# Mutating a Minibinder Against a Paenibacillus MerR-Type Protein

The target was an HTH merR-type domain-containing protein from Paenibacillus, possibly a single domain of the full protein.

Target sequence: MAWLSVADVSDRAGIPPETVRRYITRHSLHLQVKKGHKSYSIAENCIPVFIQIRTLYAAGKTAEDVETELLRSGRPTIISVNADGESVNVNVIENLAVLDTKMNAIMTMLMNVDERLKEGEKNRSEMNENIKDICEQVMNVHKEVATATEQFQEIQKNQKETRDQLVEIVSRIETHGKRRGLLEWFKR

Its binding site was long and mostly helical, mixing leucine and methionine surfaces with charged side chains. The starting design was a minibinder of 66 residues in three helices.

Starting binder sequence: SSELTKKALRQIKVIMRKGDDPFEMYRLLFRLSLRMLGDPEVQKAADKAMKKAYKKIMKKIKKRAQ

Co-folded model of the target and the binder:
Amino acid sequence: MAWLSVADVSDRAGIPPETVRRYITRHSLHLQVKKGHKSYSIAENCIPVFIQIRTLYAAGKTAEDVETELLRSGRPTIISVNADGESVNVNVIENLAVLDTKMNAIMTMLMNVDERLKEGEKNRSEMNENIKDICEQVMNVHKEVATATEQFQEIQKNQKETRDQLVEIVSRIETHGKRRGLLEWFKR
Amino acid sequence: SSELTKKALRQIKVIMRKGDDPFEMYRLLFRLSLRMLGDPEVQKAADKAMKKAYKKIMKKIKKRAQ
């Protein structure tokens, strides 16, 4: 996945850089962004989200309405972004997209049941079985979310441990590198 | 307690306040919970809100099935 600067997002989306920064501040819940000391790194797949934000504001929507619409119409691949900008494992992202798709399908099935009842559907036995199956699917999706939560927390823990180990290794290398002769020897 | 945690909790309140369609409310709450999967506070709040929306869905369907 490519990571873009604010200037890159500005060029690709046709949105002024200060406006891009404002959208990051206001709508960070819906954007995959890494905040550095003086800069942002934005996931390339967020370009459509920036364009959508601009379009919604142009239509006169409030920031609150924009937030709601971003949830309603957002792509599944943006679901797992956290404010601290840590990358999420590709397998976790794919699993979250599958869960989102399953829940959308479940809600569509419930809406279809409601519509059939409204139209005078008479087969109570079939409707009751459909409702039971849908309730079971909801329960199963909740179990899958709980599993994904545990896996995500484990990934975050492992990433922290890896970073801590890398920091220690770099510190050891820097200590050896401060020995003048060693560094000069390698540069010859 | 993070800034994203606060934003997510506010969004849950907005969804529950403005929601007139419990199917849509449930979908939005579930999607928000997935975005904040590593946040136990958001998970707990989203679960509670989704249970309320789910109750409204089931009440509506049961009423029509009578």
């Amino acid at each position: 996945m490519a990571w873009l600067s604010v200037a890159d997002v500005s060029d690709r989306a046709g949105i002024p850089p200060e406006t891009v920064r404002r959208y990051i501040t206001r709508h960070s819940l819906h954007l995959q962004v890494k905040k550095g000391h003086k800069s942002y790194s934005i996931a390339e797949n967020c370009i459509p989200v920036f364009i959508q934000i601009r379009t919604l504001y142009a239509a006169g929507k409030t920031a609150e309405d924009v937030e709601t619409e971003l949830l309603r119409s957002g792509r599944p691949t943006i679901i797992s972004v956290n404010a601290d900008g840590e990358s999420v494992n590709v397998n976790v992202i794919e699993n979250l997209a599958v869960l989102d798709t399953k829940m959308n399908a479940i809600m569509t099935m419930l809406m279809n049941v409601d519509e059939r009842l409204k139209e005078g559907e008479k087969n109570r036995s079939e409707m009751n079985e459909n409702i039971k199956d849908i309730c079971e699917q909801v329960m199963n999706v909740h179990k899958e979310v709980a599993t994904a939560t545990e896996q995500f927390q484990e990934i975050q823990k492992n990433q922290k441990e890896t970073r801590d180990q890398l920091v220690e290794i770099v510190s050891r290398i820097e200590t050896h590198g401060k020995r003048r002769g060693l560094l000069e020897w390698f540069k010859r | 307690s993070s800034e994203l945690t606060k934003k997510a909790l506010r969004q849950i309140k907005v969804i529950m306040r403005k929601g007139d369609d419990p199917f849509e409310m449930y979908r939005l709450l579930f999607r928000l919970s997935l975005r904040m999967l590593g946040d136990p506070e958001v998970q707990k709040a989203a679960d509670k809100a989704m249970k309320k929306a789910y109750k409204k869905i089931m009440k509506k369907i049961k009423k029509r099935a009578q």

The structures and binding effects described here, however plausible, were computed rather than measured. Each candidate was made from, and compared with, the best design so far, called the incumbent.

## Candidate 1: Y26L, L32A and Q43E

On binder helix 2, Y26 lay against target M103 and M107 and hydrogen-bonded to H142, while L32 rested on target L29 and L71. Q43, on helix 3, grazed target V145 and T149.

The mutations were predicted to diminish binding greatly, and no reliable bound arrangement emerged. Smaller side chains on helix 2 may have removed important packing, but the individual effects could not be separated.

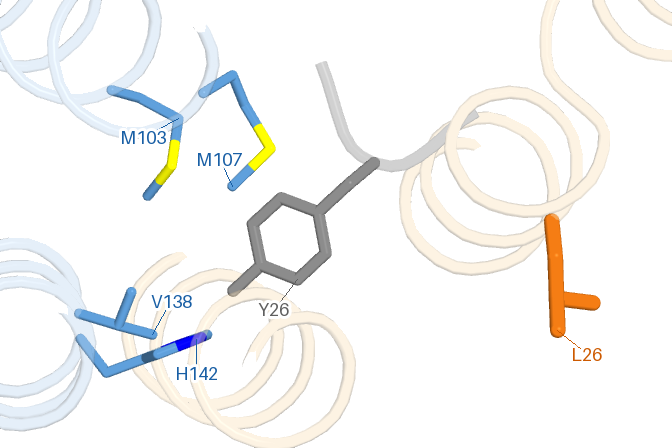
Y26L overlaid on the earlier pose, with the old side chain gray, the new one orange, and target M103, M107, V138 and H142 blue. In every panel, a dashed line is a polar contact in that particular model; the discussion ignores those that don't recur across predictions.

## Candidate 2: K60M

K60, on binder helix 3, leaned on target D114 and formed a salt bridge with it.

Predicted binding was essentially unchanged, so the incumbent stayed. Methionine only brushed D114, and binder I57 lost contact with target M107. The salt bridge apparently contributed little, as is common for ion pairs that compete with water.

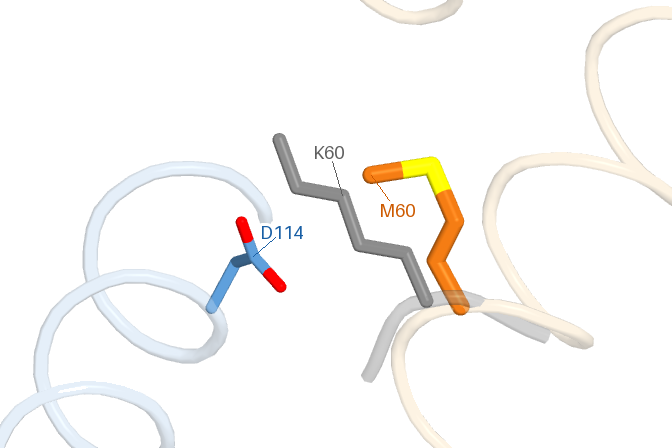
K60M beside target D114.

## Candidate 3: R64D

Near the end of binder helix 3, R64 contacted target D114, L117 and K118, pairing its charge with D114.

The mutation was predicted to boost binding, and this candidate became the incumbent. Aspartate still touched D114 and K118, while binder I61 exchanged target I131 for D114. The contacts did not explain the gain: a salt bridge disappeared, and binder D64 and K60 sat near like charges on target D114 and K118, respectively.

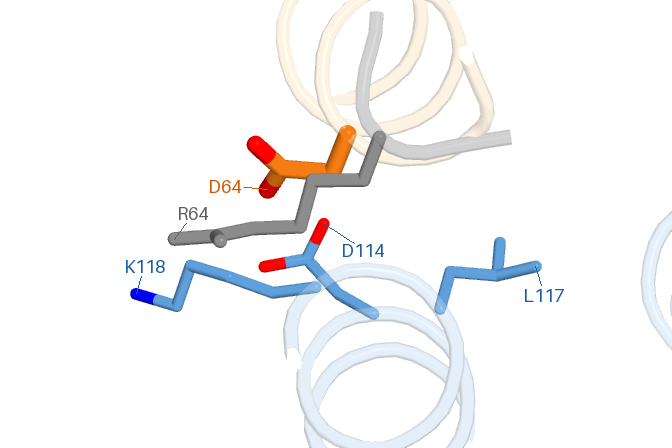
R64D with target D114, L117 and K118.

## Candidate 4: A8V

A8, on binder helix 1, made only glancing contact with target L29.

The predicted effect was negative, and alanine was retained. Valine settled against L29, and binder L4 shifted from target S28 to L29. The added contact may have been outweighed by that shift, or by the lower helix propensity of a beta-branched residue.

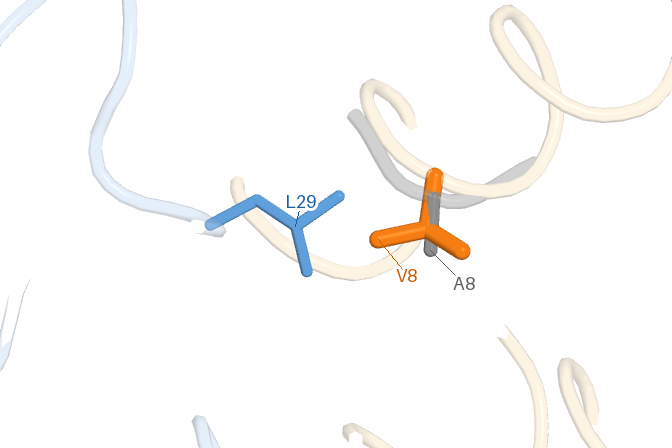
A8V next to target L29.

## Candidate 5: R17Y

R17, on binder helix 1, formed a salt bridge with target E64.

This candidate was predicted to bind more weakly and was set aside. Tyrosine found no lasting partner on the target. Losing a positive charge beside an acidic surface was a possible cause.

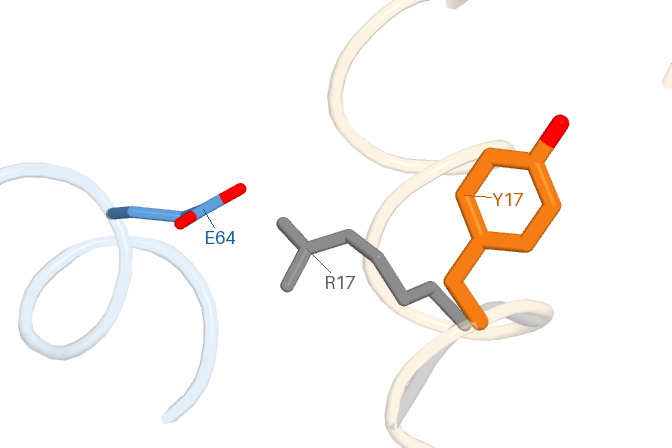
R17Y near target E64.

## Candidate 6: K18Y

The neighboring binder residue, K18, formed salt bridges with target E64 and D65.

The predicted effect was about neutral, and the incumbent remained. Tyrosine made no persistent contact, and binder V14 and R17 both let go of E64. Since even the R17 bridge vanished without evident cost, its loss alone probably did not explain the previous candidate.

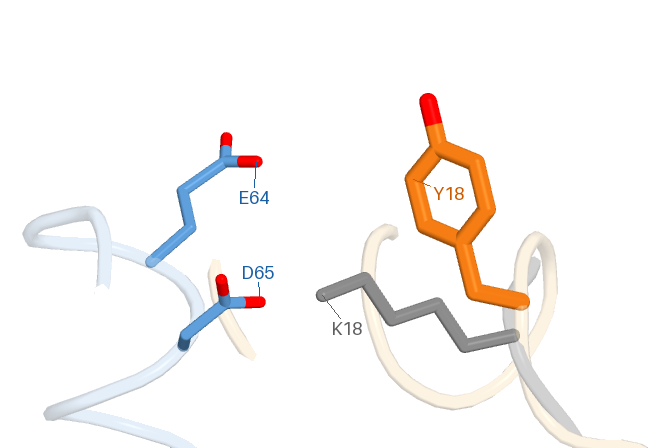
K18Y with target E64 and D65.

## Candidate 7: L37I

L37, in the loop after binder helix 2, nestled against target L96, A148 and T149.

The isoleucine variant was predicted to bind more tightly and became the incumbent, carrying R64D with it. I37 kept those contacts and also reached target F152. Leucine and isoleucine are the same size but branch differently, so a better fit to this largely nonpolar patch was the likely reason.

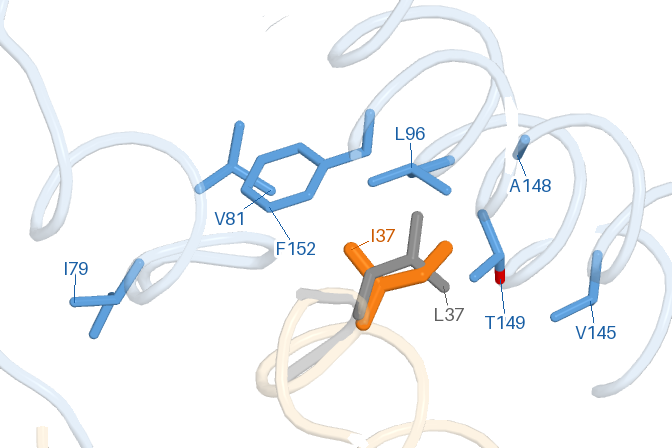
L37I among target residues including L96, A148, T149 and F152.

## Candidate 8: K18T, R27M and R35V

Binder K18 paired with target E64 and D65. On helix 2, R27 hydrogen-bonded to target N104 and lay along it and M107, while R35 hydrogen-bonded to target H30 and touched L71.

The predicted effect was strongly negative, and nothing was kept. The complex was too uncertain for new contacts to be read. Removing three basic side chains may have cost polar interactions that positioned the binder, although no single mutation could be blamed.

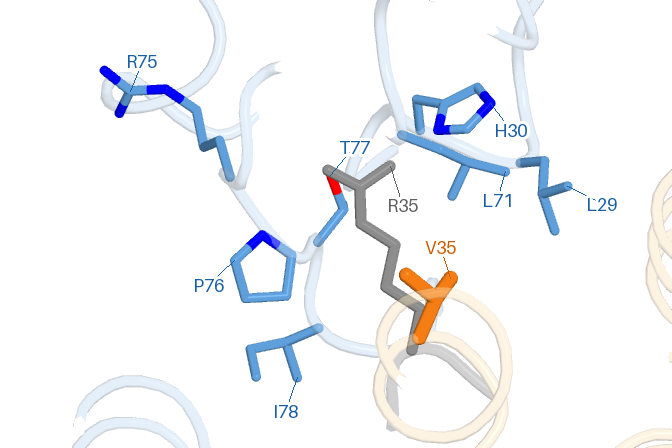
R35V with nearby target residues, including H30, L71 and R75.

## Candidate 9: F23A

F23, early in binder helix 2, pressed against target L110, M111 and D114.

This mutation was predicted to diminish binding sharply and was discarded. Alanine merely skimmed target M107 and M111. Because alanine suits helices well, the loss probably came from removing the large ring that covered this hydrophobic surface.

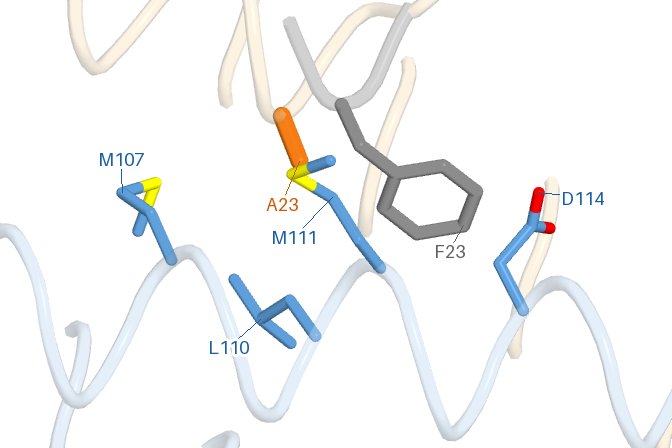
F23A with target M107, L110, M111 and D114.

## Candidate 10: I15R, R27K and Q66E

I15, on binder helix 1, lightly touched target L71, and the terminal Q66 grazed target R124. Binder R27 contacted target N104 and M107, hydrogen-bonding to the former.

The candidate was predicted to bind far more weakly, leaving the incumbent in place. No trustworthy model of the complex resulted. Lysine preserved the charge at position 27 but not arginine's hydrogen-bonding geometry, and a charge at position 15 might have disturbed the binder's fold. Neither idea was tested alone.

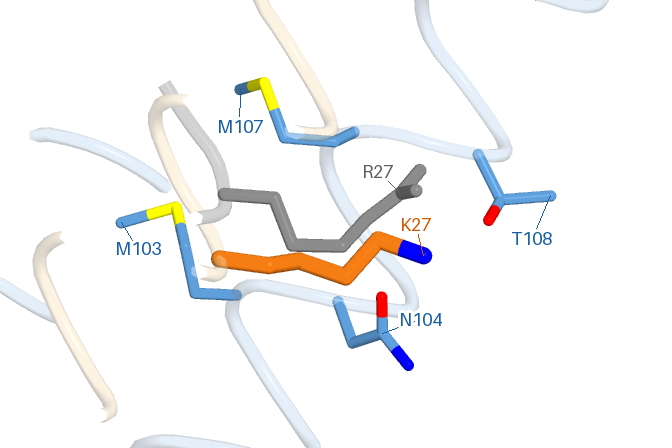
R27K superimposed on the earlier pose, with target M103, N104, M107 and T108.

## Candidate 11: E3D, Q11L and R27M

On binder helix 1, E3 had no stable target partner, whereas Q11 touched target E67 and hydrogen-bonded to T68. Binder R27 still engaged target N104 and M107.

Together the mutations were predicted to diminish binding greatly, and they were dropped. D3 brushed target S28, L11 met target L29, E67 and L71, and M27 kept only target M107. Binder L4 and L7's neighborhood also changed, with L4 and K7 gaining target L29 as L32 lost it. Binder K18 and F30 parted from target E64 and H142, respectively. The new nonpolar contacts seemingly could not replace the hydrogen bonds to T68 and N104, though the causes were entangled.

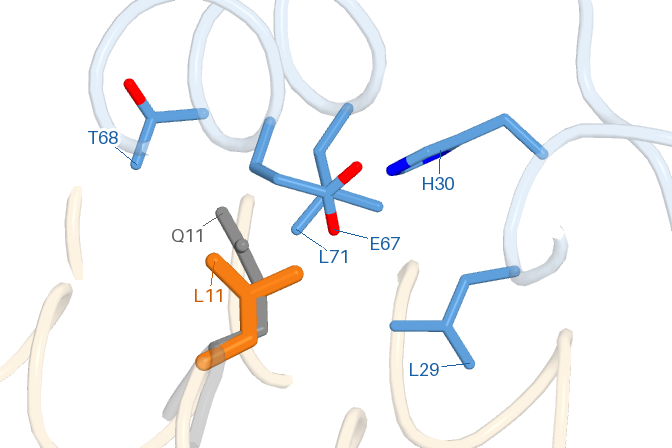
Q11L with target L29, H30, E67, T68 and L71.

## Candidate 12: L4R, I15T and L32K

On binder helix 1, L4 rested on target S28, and I15 just reached target L71. L32, on helix 2, covered target L29 and L71.

The predicted effect was large and negative, so the incumbent stood. The binder could not be placed with confidence. Polar or charged replacements plausibly suited this leucine patch poorly. Both candidates that altered L32 fared badly, but each carried other mutations.

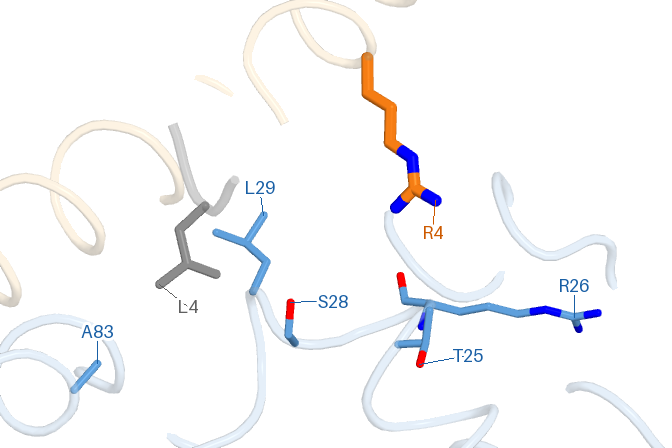
L4R overlaid on the earlier pose, near target T25, R26, S28 and L29.

## Candidate 13: K7Q, S33Y and Y54F

K7, on binder helix 1, hydrogen-bonded to target S28 and the backbone of T25. S33, on helix 2, had no consistent target contact, and Y54, on helix 3, grazed target C135.

This combination was predicted to boost binding, and all three mutations entered the incumbent. Q7 preserved the hydrogen bonds, Y33 reached target V145, and F54 sat more fully against C135. Elsewhere, binder A8 gained target L29, F30 lost target L99, and R27 approached the like charge of target R72. Better aromatic packing was a reasonable explanation, but the credit belonged to the set.

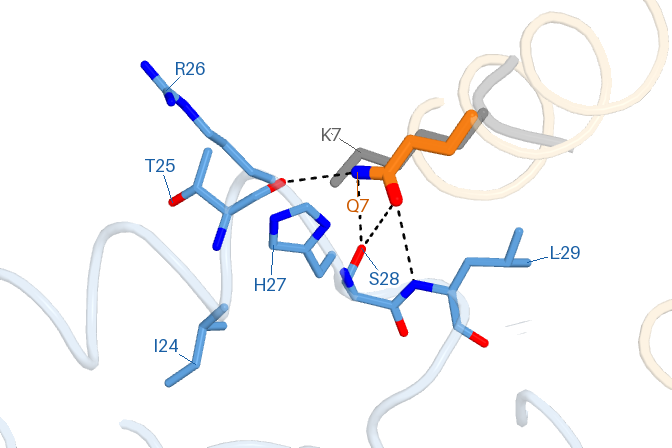
K7Q beside target residues I24 through L29.

## Candidate 14: S1L

S1, at the binder's amino terminus, made no sustained contact with the target.

Binding was predicted to stay about the same, and serine was kept. Leucine also found no partner, presumably because this position lay too far from the interface.

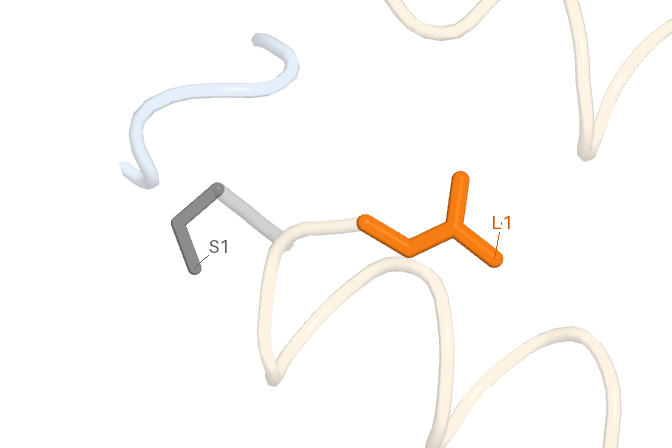
S1L with the old binder laid onto the new pose and no target residue close enough to draw.

## Candidate 15: E24F, Y26N and I57A

On binder helix 2, E24 formed a salt bridge with target R72, and Y26 touched target M103 and M107 while hydrogen-bonding to H142. I57, on helix 3, contacted target L110.

The candidate was predicted to bind much more weakly and was not adopted. Without a dependable bound structure, the cause remained uncertain. As in the first candidate, losing the Y26 ring may have mattered, here alongside a lost charge and a shortened hydrophobic side chain.

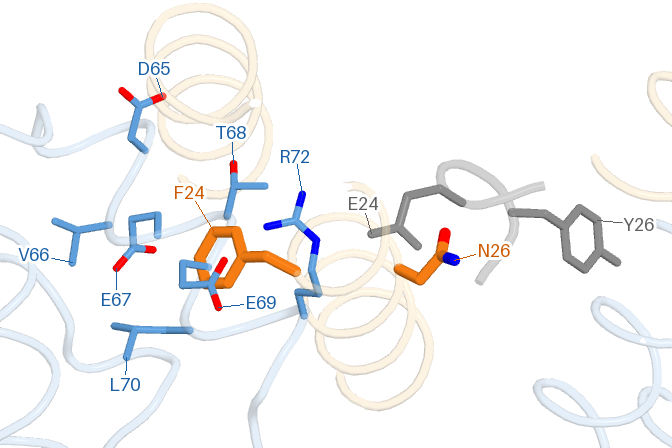
The Y26N and E24F variant laid onto the earlier pose, with target residues including T68, E69 and R72.

## The final design

Candidate 13 was the best overall, carrying K7Q, S33Y, L37I, Y54F and R64D. It was predicted to bind far more tightly than the starting design, with a confidently modelled interface.

Final binder sequence: SSELTKQALRQIKVIMRKGDDPFEMYRLLFRLYLRMIGDPEVQKAADKAMKKAFKKIMKKIKKDAQ

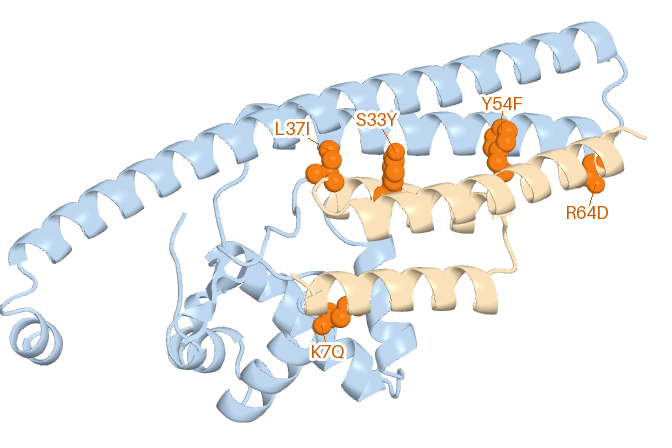
The final complex, with the target pale blue, the binder pale orange, and side chains that differ from the start as orange spheres.

## What this target wanted from a binder

The predictions favored a hydrophobic face on binder helix 2. The clearest case was a large ring at position 23, against target L110 and M111. Binder Y26, L28, F30, L32 and L34 extended that face, although none was tested alone. Isoleucine was preferred to leucine at position 37, near target F152, and the aromatic Y33 and F54 were favored together with Q7.

Around this face, the favored designs kept hydrogen-bonding side chains at binder positions 7, 11, 31 and 35, and arginine at 17 and 27. The salt bridges of K18 and K60 appeared dispensable, and aspartate was preferred to arginine at position 64.

The predictions argued against alanine at binder position 23, valine at 8 and tyrosine at 17. They also disfavored combinations that shrank Y26, replaced R27, or put small or charged residues at position 32.